# A helical minibinder against RteC

The target is the RteC protein of Bacteroidales: MKALTTHRLLDCFRKAVQEEESISENILSSAYDEFLDYLLQLAKGELPFLEKLRYLYHLEVELDTCLNMAEKTTSKHLHVCLKKAVALVKTEIELLRFSVEHPEYCAVHPATEENNSSVISLHWKSSLVNLMELIASLYYLGVITDGNGNRQSFASLVVAFEGFLHIRIPKPYDLRADLARRKKSLSVLLPKLREAFEKNIINCGIGHG

The starting design is a minibinder of 79 residues: GLTPAERAALEAKLRELKRTRAGLRQMLAPIDRPLEIAAPHPGDPEAREQLETHTKPQKAGQIRLQVVEDQIAAVERAL

A model of the two together, with the target as the first chain:
């Protein structure tokens, strides 16, 4: 851990606020850049969650103290830099907590995606309204969960199908509402899906097609 | 001008920053779409839950991404 680089910015703030020293813009900028590097390395580091959180909360307290003391006598430039440092620490706390609560968003992918070496890409040949009928049906049925068995939201299912079929579904909630306004039948795709399944699974053969 | 050592150090920094940027973009992509879907429907209970879950992390991620983008630009200007 590079504790000295993180405290150089704090030292600049303390000197400016408590000892009323003039801090050159170049020194402050350099210390600020080192602070940014420290925060990024802390986020990437292997420290336990609670240890990272303790470091970040400690930084937040120290920076807030300097900010409260800085109101009347500090330069405008230093005051802006101090506010930015506080905001960055709060940002890092939020991201740290999010990464624990939702590790699925923070999973590391291999360094390079295999764009052109992927197997056959899947595409949807029917209408988006028919696709929405399928997605909404699966959502209402509740059979799709995460690895912990938690039921998935409608938005999560839409995102998953967009990725699976390489499409963008515009205004998914509006499309779902459009299904409720169908005049002849509420379902168009589902009967076709059932018919296709029942016809082919009984025959066991594609050759009768 | 830059010495060969200074240039090599900046190039290494640039590669590290670009890796960090790529990781942030991968983290943000699955957050951005649920928010985009939910945003026009603040009255829908499900959409509201999505907004509540993802708005703060998305904003935090965008702030960190902007910091990294600014660092990349500064290193590119120095090279």
């Amino acid at each position: 851990m590079k504790a000295l680089t993180t405290h150089r910015l704090l030292d600049c703030f303390r000197k400016a606020v408590q000892e009323e020293e003039s801090i050159s813009e170049n020194i402050l900028s350099s210390a600020y850049d080192e602070f940014l590097d420290y925060l990024l390395q802390l986020a990437k580091g292997e420290l336990p969650f609670l240890e990272k959180l303790r470091y970040l909360y400690h930084l937040e307290v120290e920076l807030d103290t300097c900010l409260n003391m800085a109101e009347k006598t500090t330069s405008k430039h230093l005051h802006v830099c101090l506010k930015k440092a506080v905001a960055l620490v709060k940002t890092e706390i939020e991201l740290l907590r999010f990464s624990v609560e939702h590790p699925e968003y923070c999973a590391v992918h291999p360094a390079t995606e295999e764009n052109n070496s992927s197997v056959i890409s899947l595409h949807w040949k029917s209408s988006l309204v028919n696709l929405m009928e399928l997605i909404a049906s699966l959502y209402y049925l509740g059979v799709i969960t995460d690895g912990n068995g938690n039921r998935q939201s409608f938005a999560s299912l839409v995102v998953a199908f967009e990725g699976f079929l390489h499409i963008r579904i515009p205004k998914p909630y509006d499309l779902r509402a459009d299904l409720a306004r169908r005049k002849k039948s509420l379902s168009v795709l589902l009967p076709k899906l059932r018919e296709a399944f029942e016809k082919n699974i009984i025959n066991c053969g594609i050759g009768h097609g | 001008g830059l010495t060969p050592a200074e240039r090599a150090a900046l190039e290494a920094k640039l590669r590290e920053l670009k890796r960090t940027r790529a990781g942030l973009r991968q983290m943000l992509a699955p957050i951005d779409r649920p928010l985009e879907i939910a945003a026009p429907h603040p009255g829908d209970p499900e959409a509201r839950e999505q907004l509540e879950t993802h708005t703060k992390p998305q904003k935090a991620g965008q702030i960190r991404l902007q910091v990294v983008e600014d660092q990349i630009a500064a290193v590119e200007r120095a090279l």

Both of its helices lie against RteC. The first reaches from the target's D37 and K44, past F98 and Y105, to a patch around V159 and Y173. The second runs back from Y173, over F98 and along T91 and L95, to L36 and L40.

Every structure and outcome here comes from prediction rather than experiment. Each design changes the template, meaning the best binder so far.

## R to E at position 64

The binder's R64, in the second helix, rests on the target's L40 and L95 and forms a salt bridge with E92. With glutamate here, the design ranks far lower and has no reliable placement. A likely cause is that attraction to E92 becomes repulsion.

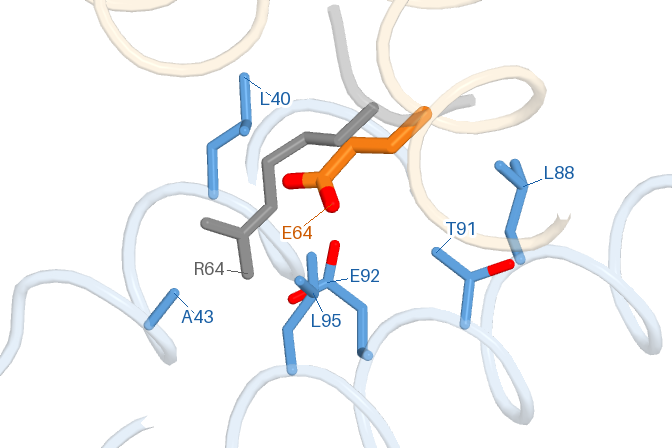
R to E at position 64, overlaid on the template, with the old side chain gray, the new one orange and target residues including L40, E92 and L95 blue. Here and below, any dashes link polar atoms that lie close in one sampled model; the text follows the consensus of the predictions, so the two can differ.

## I to R at position 37

In the first helix, I37 sits against the target's V158, P172 and Y173. Arginine is predicted to be very harmful. No convincing complex emerges, probably because this largely nonpolar patch accommodates a long, charged side chain poorly.

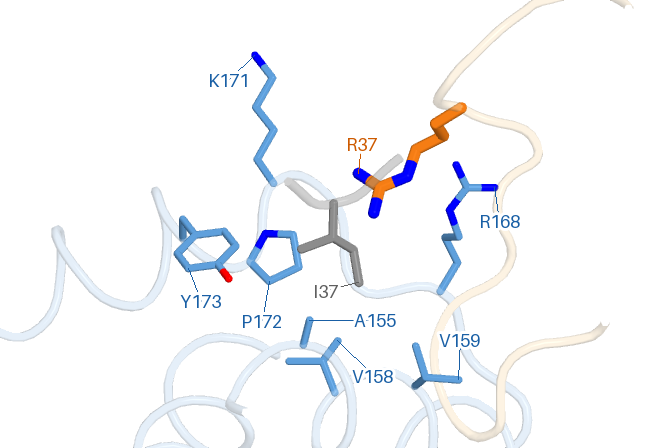
I to R at position 37, overlaid near the target's V158, P172 and Y173.

## E to F at position 46

The second helix's E46 touches the target's F154 and hydrogen-bonds to its backbone and to Y173. Phenylalanine ranks about the same and is not adopted. Its ring lies against the target's Y139, which may offset the lost bonds.

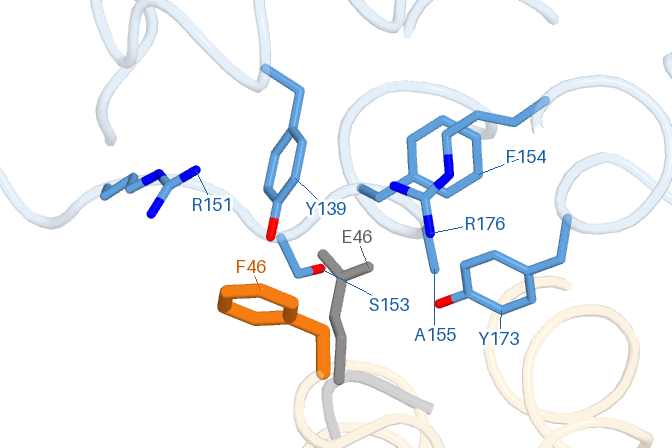
E to F at position 46, with the target's Y139, F154 and Y173.

## E to D at position 46

The same glutamate, bonded to the target's F154 and Y173, is now shortened by one carbon. The design ranks far lower, and its placement is uncertain. Since phenylalanine is tolerated, reach may matter more here than charge.

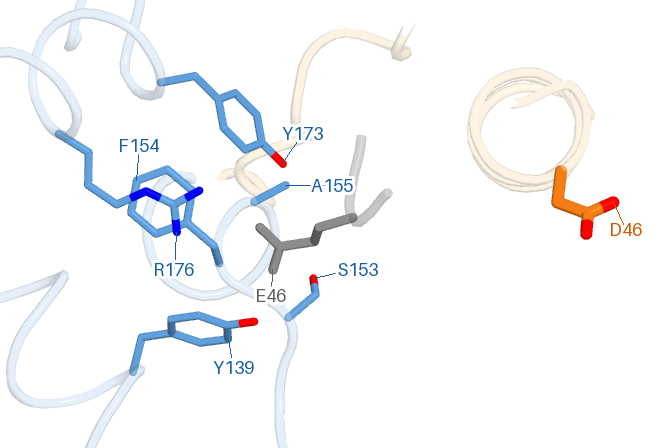
E to D at position 46, overlaid near the target's F154, Y173 and R176.

## T to Y at position 53

T53, in the second helix, leans on the target's H102. Tyrosine ranks higher, and this design becomes the template. Y53 keeps that contact and hydrogen-bonds to the target's E101 and H102, which plausibly outweighs lost packing between the binder's H54 and the target's Y105.

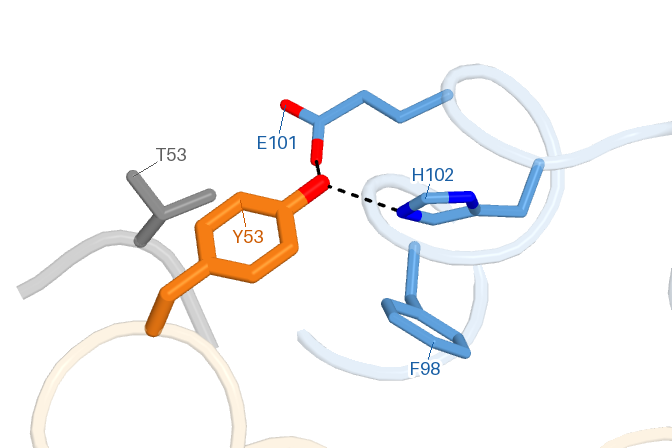
T to Y at position 53, with the target's F98, E101 and H102.

## Q to I at position 71

Late in the second helix, Q71 hydrogen-bonds to the target's D37. The isoleucine design is predicted to bind much more weakly. I71 only grazes the target's L36 and L40, so it appears to give up a polar bond for little packing.

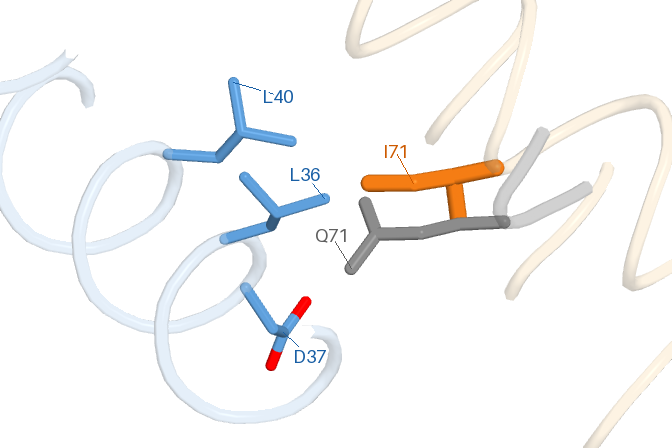
Q to I at position 71, with the target's L36, D37 and L40.

## K to I at position 56

Midway along the second helix, K56 lies against the target's E94. Isoleucine ranks far lower, leaving no dependable model of the complex. A flexible, positive side chain may suit this acidic neighbor better, though the template shows no salt bridge there.

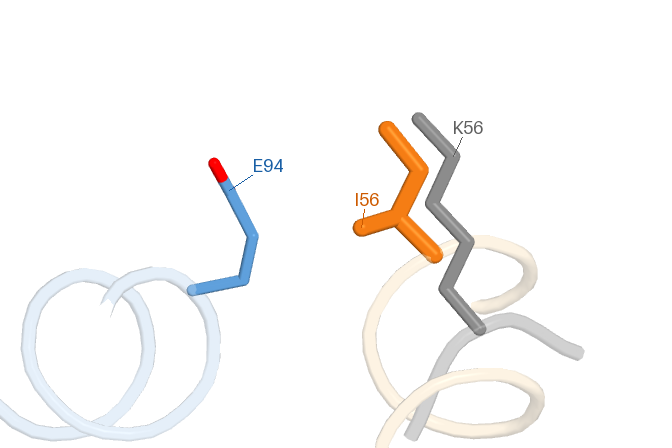
K to I at position 56, with the target's E94.

## R to W at position 33

The first helix's R33 forms a salt bridge with the target's E162, hydrogen-bonds to the I169 backbone, and touches V159 and the like-charged R168. Tryptophan is predicted to be very harmful. The binder finds no clear position, suggesting that arginine's polar bonds matter more than any repulsion from R168.

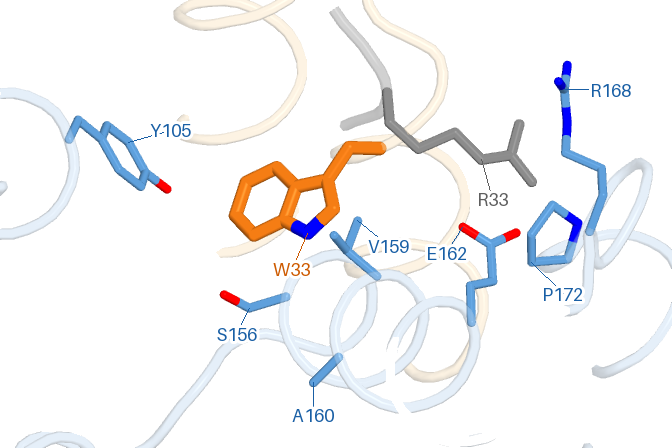
R to W at position 33, overlaid near the target's V159, E162 and R168.

## I to A at position 37

This change trims the binder side chain that meets the target's V158, P172 and Y173. The design ranks far lower and cannot be placed with confidence. Taken with the arginine result, this suggests that the patch needs both bulk and nonpolar character.

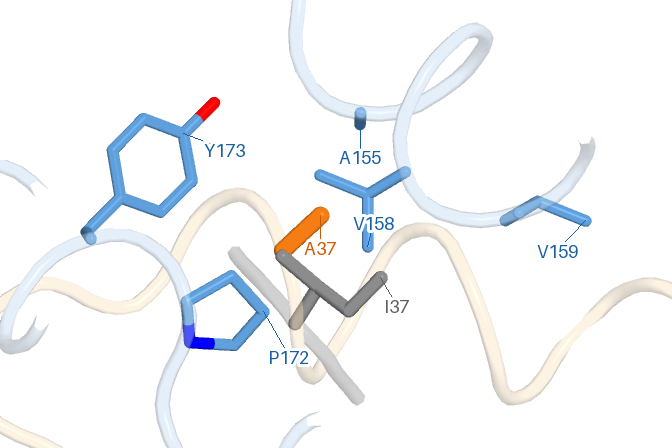
I to A at position 37, overlaid near the target's V158, P172 and Y173.

## P to K at position 30

P30, within the first helix, touches the target's Y105. Lysine is predicted to be helpful and joins Y53 in the template. It keeps the Y105 contact and hydrogen-bonds to the target's E104 backbone, while the binder's M27 and H54 also gain contacts with Y105. These additions may explain the gain, as may removing proline from a helix.

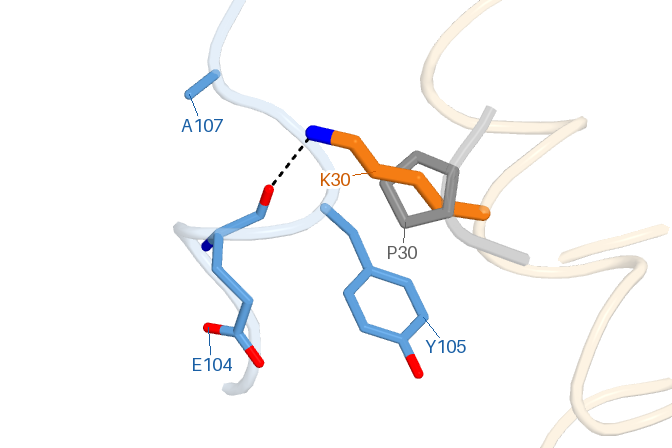
P to K at position 30, with the target's E104, Y105 and A107.

## E to K at position 36 and R to M at position 64

The first helix's E36 pairs with the target's R168, while R64 in the second pairs with the target's E92 and touches L40 and L95. Together the changes rank lower. K36 has no stable partner, and M64 rests on the target's T91 and L95. Losing the salt bridges probably outweighs new contacts by the binder's Q26 and M27, but the cost cannot be assigned to either change.

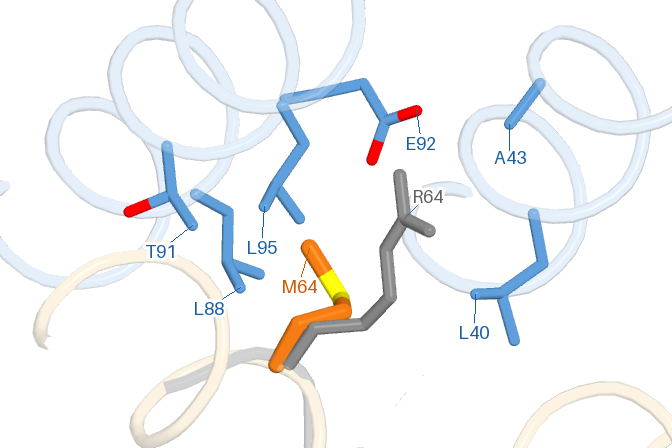
R to M at position 64, with the target's T91, E92 and L95.

## R to Q at position 19

R19, in the first helix, makes no lasting contact with RteC. Glutamine is predicted to be harmless, and the template stands. Q19 also lacks a partner, which presumably explains the indifference.

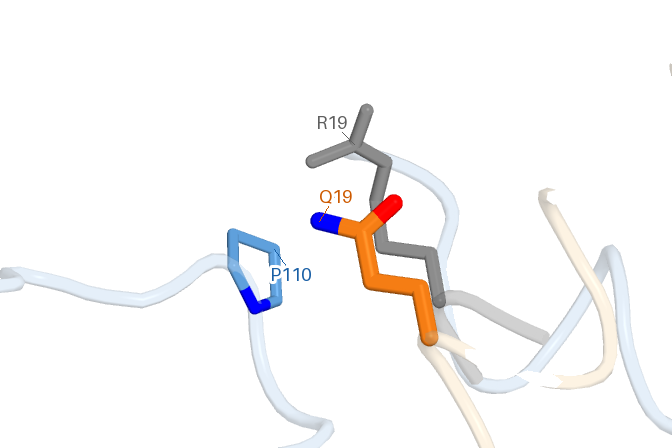
R to Q at position 19, with the target's P110.

## P to I at position 34

In the template's first helix, P34 only brushes the target's Y105 and V159. Isoleucine ranks about level and is not kept. It fits against both and against the target's A155, but the binder's Q50 loses its A155 contact and E46 its bond to the target's F154 backbone. Gains and losses may cancel.

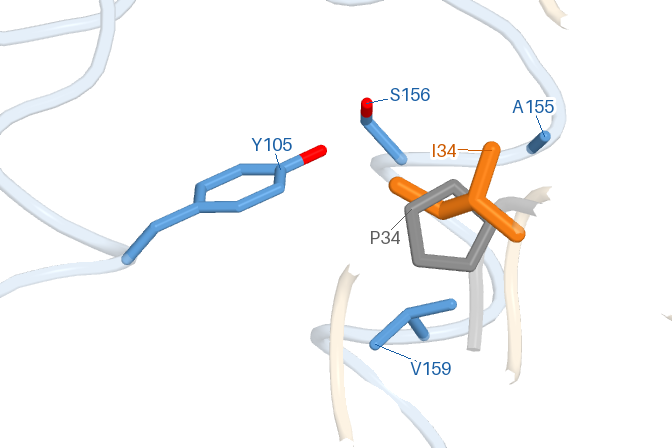
P to I at position 34, with the target's Y105, A155 and V159.

## P to R at position 57

The second helix's P57 sits on the target's F98. With arginine, predicted binding is much weaker, and no trustworthy arrangement appears. Proline's compact, nonpolar ring probably fits where a long, charged chain cannot.

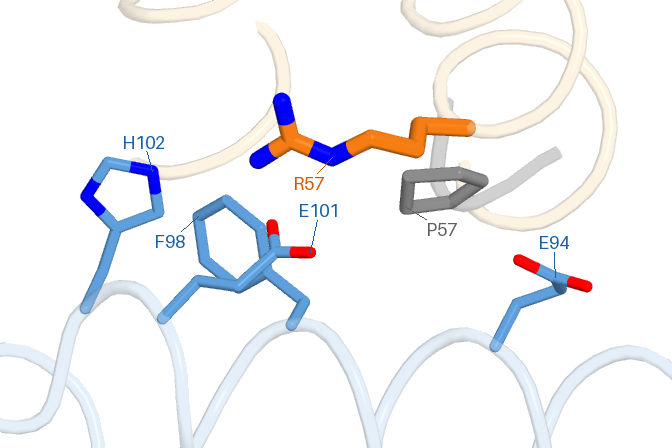
P to R at position 57, with the target's E94, F98 and H102.

## K to R at position 30

The binder's K30 bonds to the target's E104 backbone and touches Y105. Arginine leaves the ranking essentially unchanged, so lysine stays. R30 keeps these contacts and adds a bond to the Y105 backbone; either long, positive side chain seems to serve.

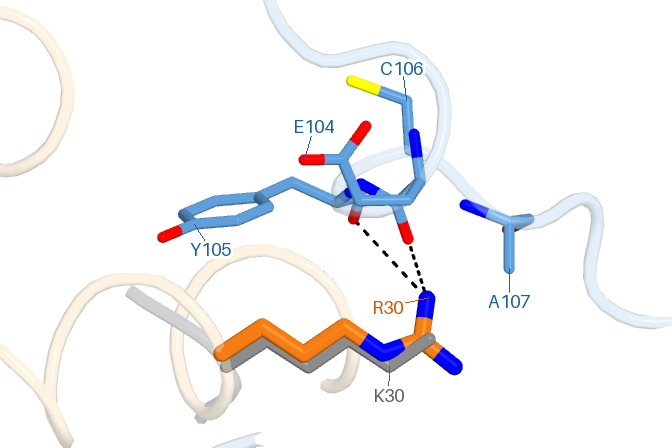
K to R at position 30, with the target's E104 and Y105.

## Y to T at position 53 and H to F at position 54

In the second helix, Y53 hydrogen-bonds to the target's E101 and H102, and its neighbor H54 to the target's Y105. The combination ranks higher and becomes the template. The restored T53 touches H102, while F54 lies against the target's F98 and Y105. The binder's M27 gains contact with F98, and its I31 loses Y105. Aromatic packing may more than repay the lost hydrogen bonds, although neither change is tested alone on this template.

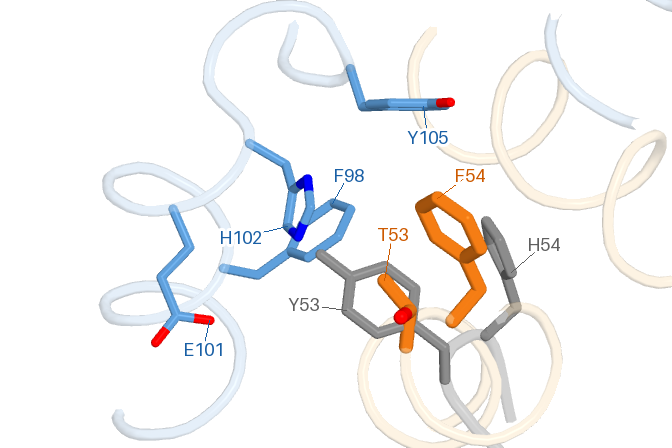
Y to T at position 53 and H to F at position 54, with the target's F98, H102 and Y105.

## T to L at position 53

The binder's T53 again rests on the target's H102. Leucine is predicted to be harmless, and threonine is retained. L53 also meets H102, which may be all that is needed here. Elsewhere, the binder's I31 regains the target's Y105, while contacts with the target's S153 and L40 are lost.

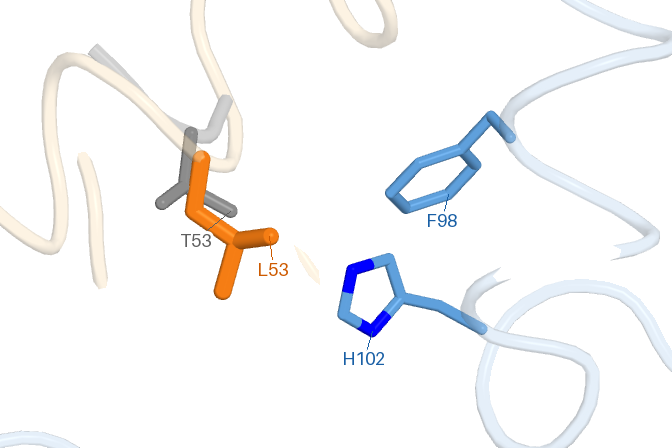
T to L at position 53, with the target's F98 and H102.

## The resulting design

The best design carries P to K at position 30 and H to F at position 54. It ranks far higher than the start and has a confidently predicted interface.

Its sequence is: GLTPAERAALEAKLRELKRTRAGLRQMLAKIDRPLEIAAPHPGDPEAREQLETFTKPQKAGQIRLQVVEDQIAAVERAL

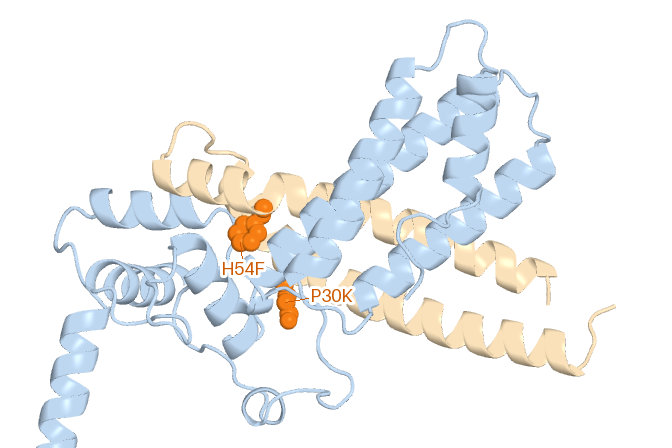
The final complex, with the target pale blue, the binder pale orange and side chains that differ from the start as orange spheres.

## What RteC wants from a binder

The predictions favor covering the target's F98 and Y105 with a nonpolar cluster, here the binder's M27, I31, F54 and compact P57. Beside it, they favor lysine or arginine at position 30 to reach the target's E104 backbone. Position 37 is best served by a substantial hydrophobic side chain against the target's V158, P172 and Y173.

Around these patches, they favor complementing the target's acids: the binder's R33 at E162, K56 at E94, R64 at E92 and Q71 at D37. Binder positions 19, 34 and 53 allow some latitude, and position 46 accepts glutamate or phenylalanine.

The changes they argue against are shortening position 37 to alanine or 46 to aspartate, placing arginine at 37 or 57, reversing the charge at 64, and trading the polar partners of the target's acids for hydrophobic side chains.